Scientist: The target is a HEAT repeat domain-containing protein from Bacillales: MALYGEEFDLIQDTLVKFSNSEDENIRGIAILCYGDLARIYGNIDKNLVLPIVSKGLKDKSSFVKGHSNSALDDIKFFVK

The starting design is a 68-residue minibinder: SSSESERERELRILFLIRKFLRARARGSRRARRAAKRYLRAFLRSPEPSAALRALARRFLRILEEEEQ

Where do they meet?

Colleague: The binder's first helix lies along a mostly helical, hydrophobic stretch of the target that includes I11, F18, I26, I29 and I40. Its third helix reaches target E6, E7, L10 and I11. All structures and outcomes here are predictions from modelled interfaces, not measurements.

Scientist: The first trial changes the binder from L to V at position 14 and A to G at 41. L14 touches target F18, I26, I29 and A30; A41 has no steady contact. Does the pair help, hurt or neither?

Colleague: It is predicted to help, and becomes the incumbent. V14 keeps target I29 and A30, while binder E10 gains a salt bridge to target K17. The helix may settle differently, but neither mutation can be credited alone.

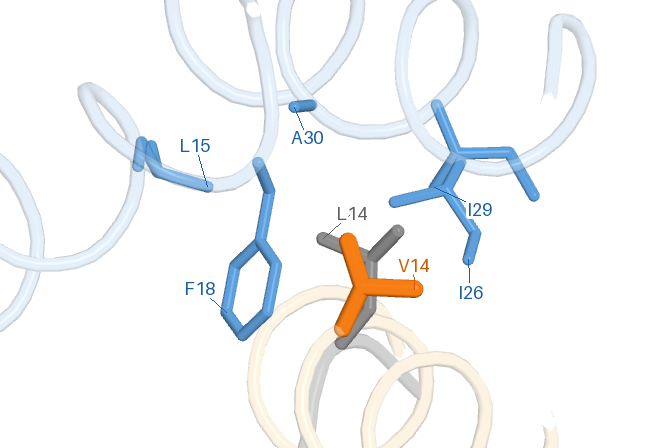
L to V at 14 near target F18, I29 and A30, with old side chains gray, new ones orange and target residues blue. Dashes in these pictures mark polar contacts in a single prediction; the discussion ignores those that don't recur across predictions.

Scientist: Take E to Q at position 10, L to A at 55 and R to K at 58. E10 meets target K17 and F18, L55 meets L10, and R58 meets E7. The effect?

Colleague: None, as modelled. Q10 loses the salt bridge, while K58 forms one with target E6, possibly compensating.

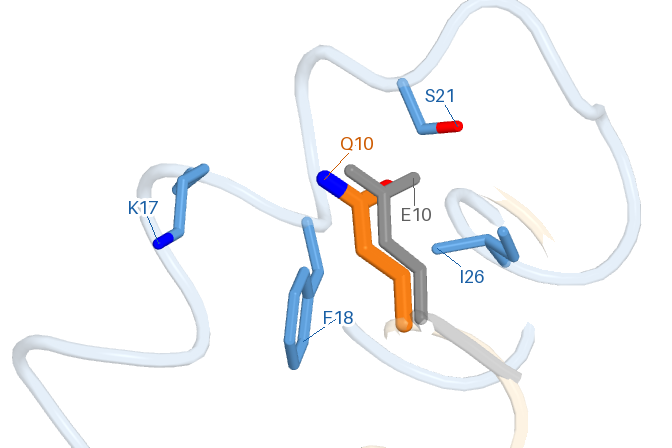
E to Q at 10 near target K17 and F18.

Scientist: Do V to N at position 14, R to Y at 24 and L to F at 55 weaken binding? V14 touches target I29 and A30, R24 touches I40 and hydrogen-bonds to Y41, and L55 touches L10.

Colleague: Yes, greatly, in the prediction. No reliable binding arrangement emerges. Burying a polar amide at 14 could be costly, though either new ring might also interfere.

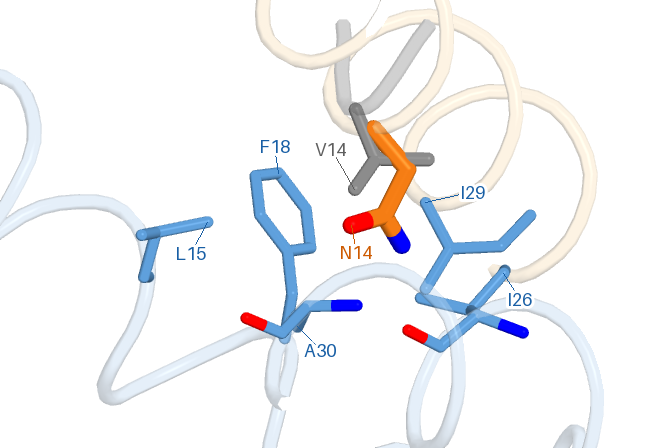
V to N at 14, overlaid on the incumbent's pose, near target I29 and A30.

Scientist: Rate E to G at position 10, I to Q at 17 and L to E at 21. E10 meets target K17 and F18; I17 meets T14, L15 and C33; L21 meets I11, C33, D36 and I40.

Colleague: They hurt predicted binding badly, leaving the placement uncertain. Two central hydrophobic residues turn polar, and E21 would probably repel target D36.

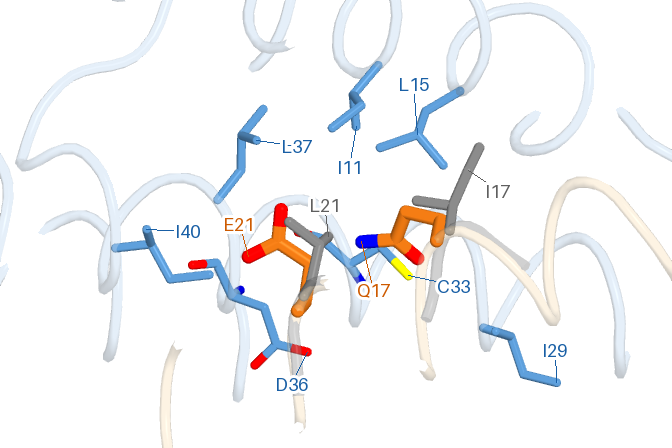
L to E at 21 and I to Q at 17, overlaid on the incumbent's pose, near target C33 and D36.

Scientist: What about E to S at position 10, beside target K17 and F18, with I to L at 17, against T14, L15 and C33? One word?

Colleague: Unchanged, by prediction. S10 keeps target F18 without the salt bridge, which thus looks dispensable. L17 touches target I11 and L15, apparently preserving enough hydrophobic contact.

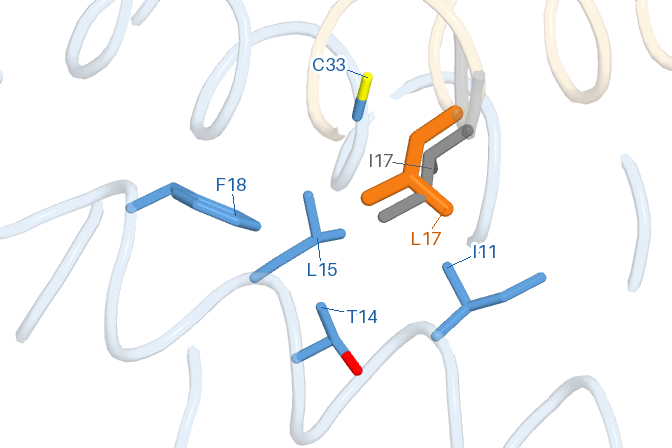
I to L at 17 near target I11, T14 and L15.

Scientist: Is the binder less effective with E to V at position 10, beside target K17 and F18, and V to Y at 14, against I29 and A30?

Colleague: Yes, it is predicted to be far less effective, with no dependable fit. Tyrosine may be too bulky there, and valine at 10 could contribute.

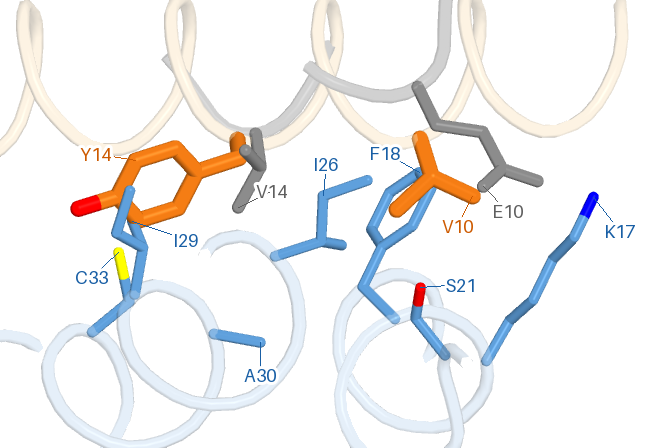
V to Y at 14 and E to V at 10, overlaid on the incumbent's pose, near target F18 and I29.

Scientist: How do you rate R to E at position 30, which has no steady contact, with F to L at 59, which touches target I11?

Colleague: Neutral, as computed. L59 touches target E7 instead, and binder L21 loses target I11. The ring at 59 seems inessential.

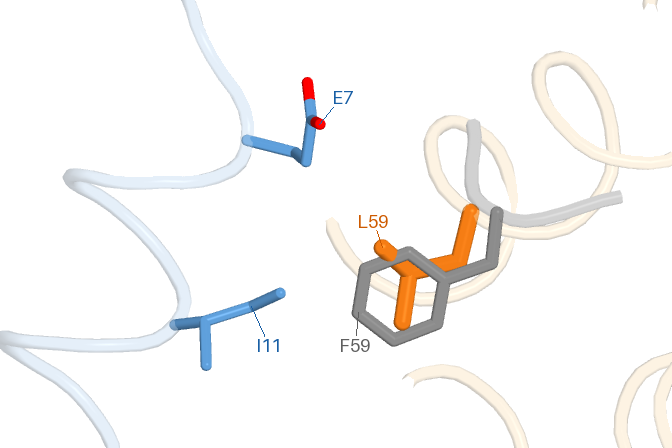
F to L at 59 near target E7 and I11.

Scientist: Give me a verdict on V to K at position 14, against target I29 and A30, plus R to K at 58, against E7.

Colleague: Decline, and the predicted drop is steep, with no trustworthy placement. K58 was tolerated earlier, so the likely problem is a charge among hydrophobic residues at 14.

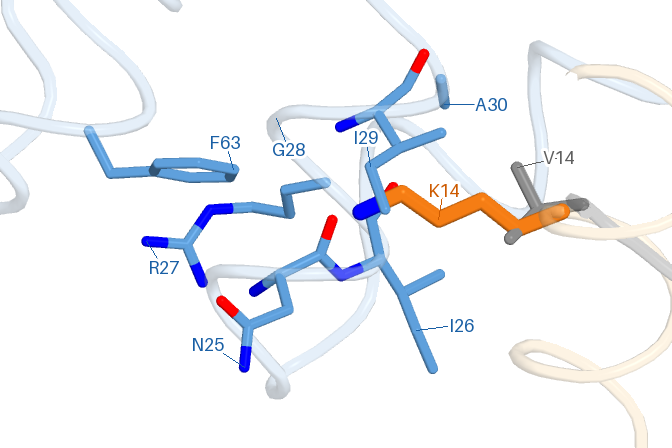
V to K at 14, overlaid on the incumbent's pose, near target I26, I29 and A30.

Scientist: Do A to M at position 25, touching target I40, and R to V at 58, touching E7, weaken binding?

Colleague: Yes, the predicted loss is large. M25 adds target R39, but V58 only grazes E7, and binder V14, R18 and L21 each lose a contact. Methionine may displace the helix, or the acidic patch may need a positive partner at 58.

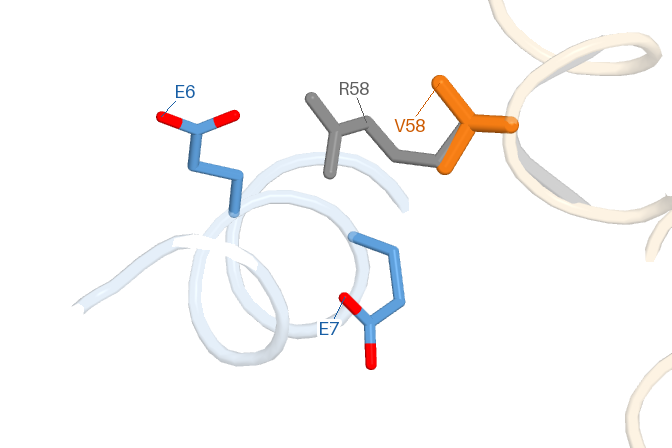
R to V at 58 near target E6 and E7.

Scientist: Rate S to E at position 3, which has no steady contact, with V to L at 14, against target I29 and A30.

Colleague: Neutral in the prediction. L14 regains target F18 and I26 but loses A30. Both aliphatic residues seem to fit, which cautions against crediting valine for the first trial's gain.

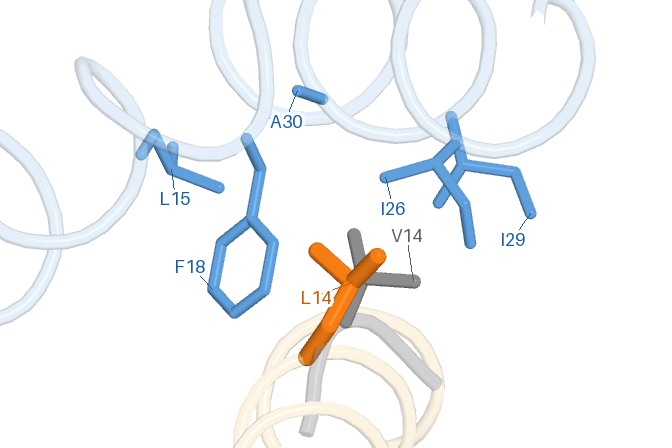
V to L at 14 near target F18, I26 and I29.

Scientist: Consider V to S at position 14, R to N at 18 and R to K at 58. V14 touches target I29 and A30, R18 touches I29 and C33, and R58 touches E7. In a word?

Colleague: Decline, a severe one as modelled, with no convincing complex. Serine probably leaves the hydrophobic patch poorly filled, though this trial cannot separate it from N18.

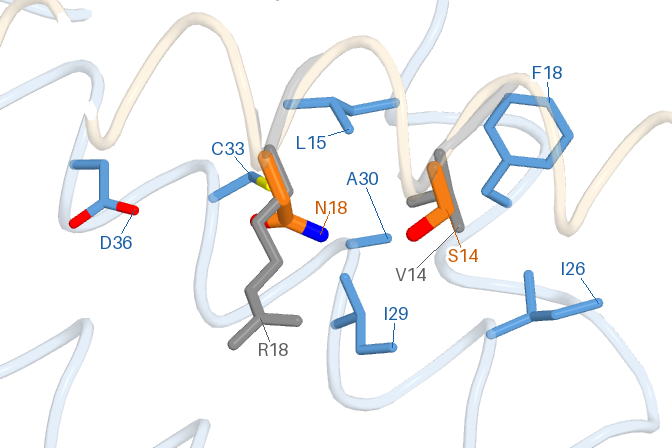
V to S at 14 and R to N at 18, overlaid on the incumbent's pose, near target I29 and C33.

Scientist: Is binding weaker with L to V at position 21 and R to Q at 24? L21 touches target I11, C33, D36 and I40; R24 meets I40 and Y41.

Colleague: Yes, it is expected to be much weaker. V21 gains target L37 but loses I11 and C33, Q24 loses the hydrogen bond to Y41, and the binder's third helix sheds contacts. Both replacements may be too short.

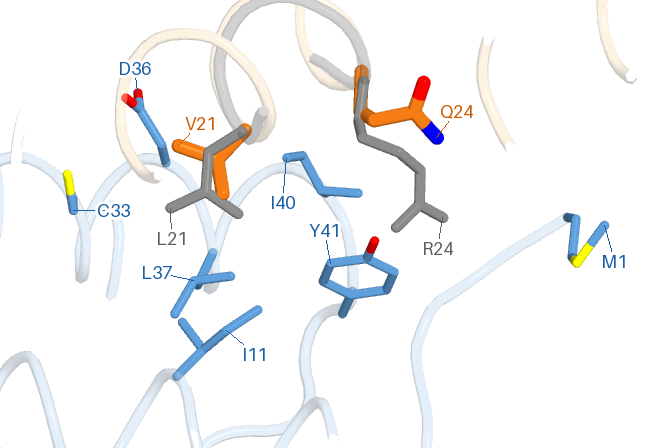
L to V at 21 and R to Q at 24 near target I11, I40 and Y41.

Scientist: Rate E to I at position 10 and I to V at 13. Both old residues touch target F18, and E10 also pairs with K17.

Colleague: They hurt heavily in the prediction, and no clear binding mode remains. Both replacements are beta-branched, which helices tend to dislike, and V13 may cover F18 less well. The cause stays uncertain.

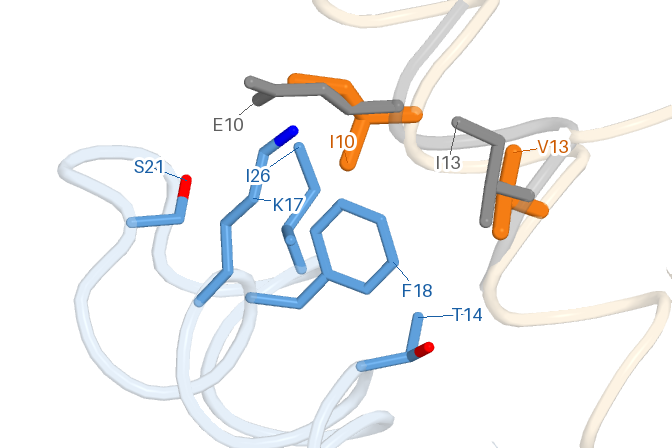
E to I at 10 and I to V at 13, overlaid on the incumbent's pose, near target K17 and F18.

Scientist: A verdict on E to D at position 10, beside target K17 and F18, with P to A at 48, a loop residue without steady contact?

Colleague: Unchanged, as computed. D10 keeps both contacts, so the shorter acid appears to reach far enough.

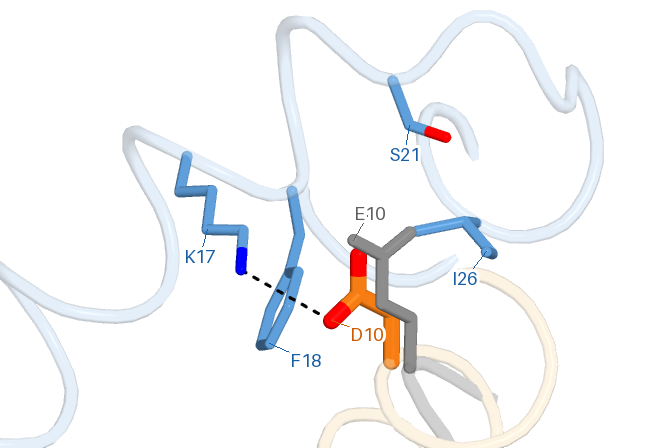
E to D at 10 near target K17 and F18.

Scientist: Do E to R at position 6, E to D at 10 and F to Y at 20 weaken binding? Binder E6 has no steady contact, E10 meets target K17 and F18, and F20 meets I11.

Colleague: No, predicted binding is about equal. Y20 keeps target I11 and hydrogen-bonds to E7, while D10 lacks the salt bridge here. The new hydroxyl seems to be accommodated without a net gain.

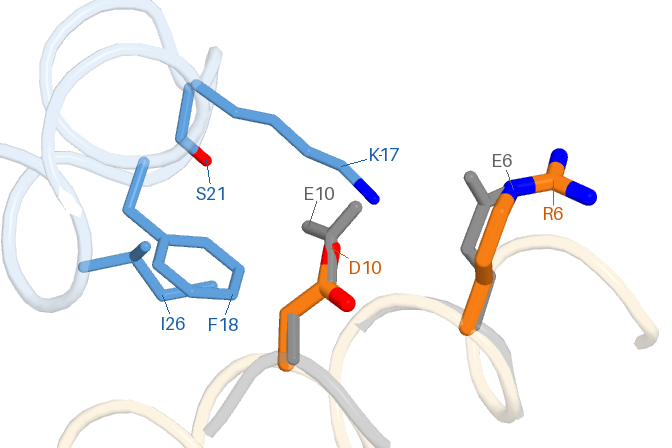
E to D at 10 and E to R at 6, with target K17 and F18.

Scientist: Rate V to L at position 14, against target I29 and A30, with R to K at 24, which meets I40 and Y41.

Colleague: They hurt predicted binding. K24 touches target Y41 but loses the hydrogen bond and I40. Since L14 was tolerated before, the likelier cause is losing arginine's broad hydrogen-bonding tip.

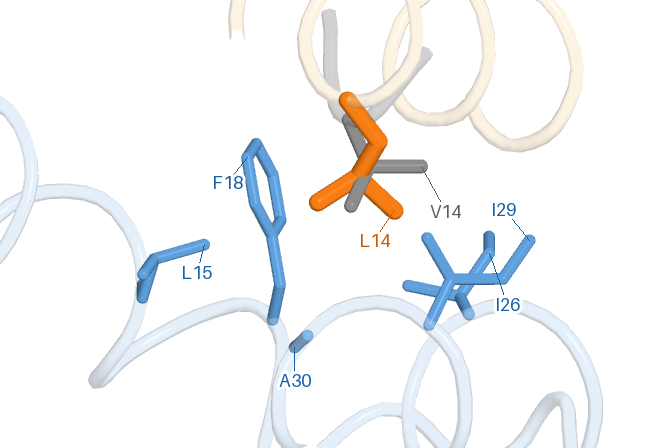
V to L at 14 near target F18, I26, I29 and A30.

Scientist: Take E to D at position 10, L to F at 11 and L to A at 52. E10 meets target K17 and F18, L11 meets I26, and L52 has no steady contact. One word?

Colleague: Improvement, as predicted, making this the incumbent. F11 spans target I26 and I29, and V14 picks up F18. D10 looked neutral earlier, so the ring's wider coverage is a plausible cause, though A52 may contribute.

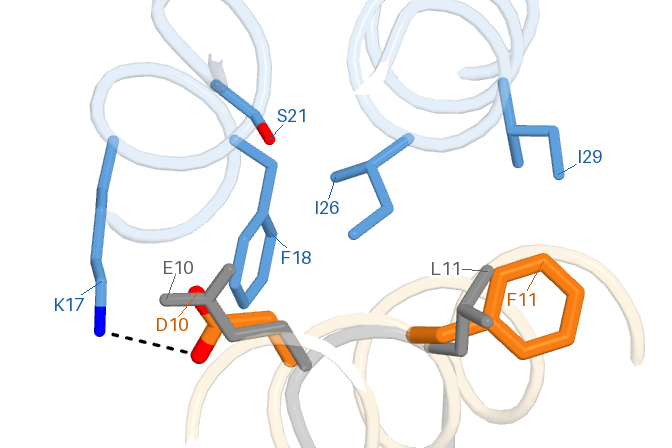
E to D at 10 and L to F at 11 near target K17, I26 and I29.

Scientist: Is the binder less effective with R to N at position 18, touching target I29 and C33, and A to V at 25, touching I40?

Colleague: No, it is predicted to be more effective, and becomes the incumbent. N18 keeps only target I29, while V25 touches D36, R39 and I40. Valine may fill space without methionine's length, though neither mutation is isolated. Tolerance of N18 also points toward S14 in that earlier decline.

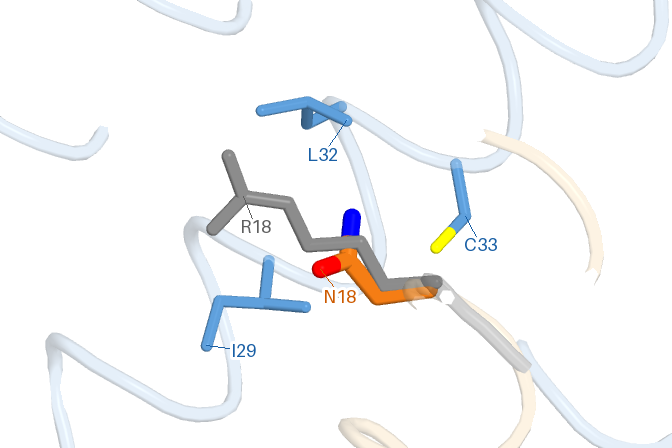
R to N at 18 near target I29 and C33.

Scientist: Rate V to G at position 25, against target D36, R39 and I40, with I to R at 62, against E7.

Colleague: They hurt, by prediction. R62 gains a salt bridge to target E7, but G25 hardly reaches R39 and I40, and binder R22 loses its bridge to target D36. Glycine probably costs both contact and helix stability.

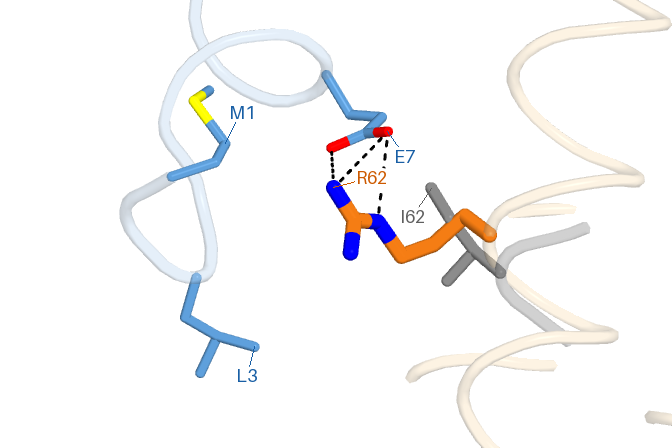
I to R at 62 near target L3 and E7.

Scientist: Which design is best overall?

Colleague: The incumbent, carrying D10, F11, V14, N18, V25, G41 and A52. It is predicted to bind far better than the start, with a confidently modelled interface: SSSESERERDFRIVFLINKFLRARVRGSRRARRAAKRYLRGFLRSPEPSAAARALARRFLRILEEEEQ

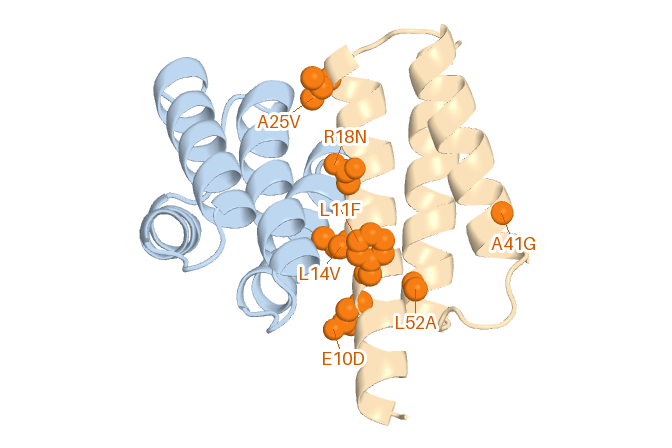
The final complex, with the target pale blue, the binder pale orange and the changed side chains as orange spheres.

Scientist: What does this target want from a binder?

Colleague: The predictions favor a hydrophobic stripe along the binder's first helix: F11 over target I26 and I29, I13 against F18, V or L at 14, I or L at 17, L21 between target I11 and I40, and compact V25 beside I40. Around it, they favor arginine at 24 for target E7 and Y41, and R or K at 58 near target E6 and E7. Position 10 accepts E, D, Q or S.

They disfavor designs with polar, charged or bulky aromatic residues at 14, polar residues at 17 and 21, shorter side chains at 21 and 24, V or I at 10, and M or G at 25. These mutations all come in combinations, so each individual preference is an inference.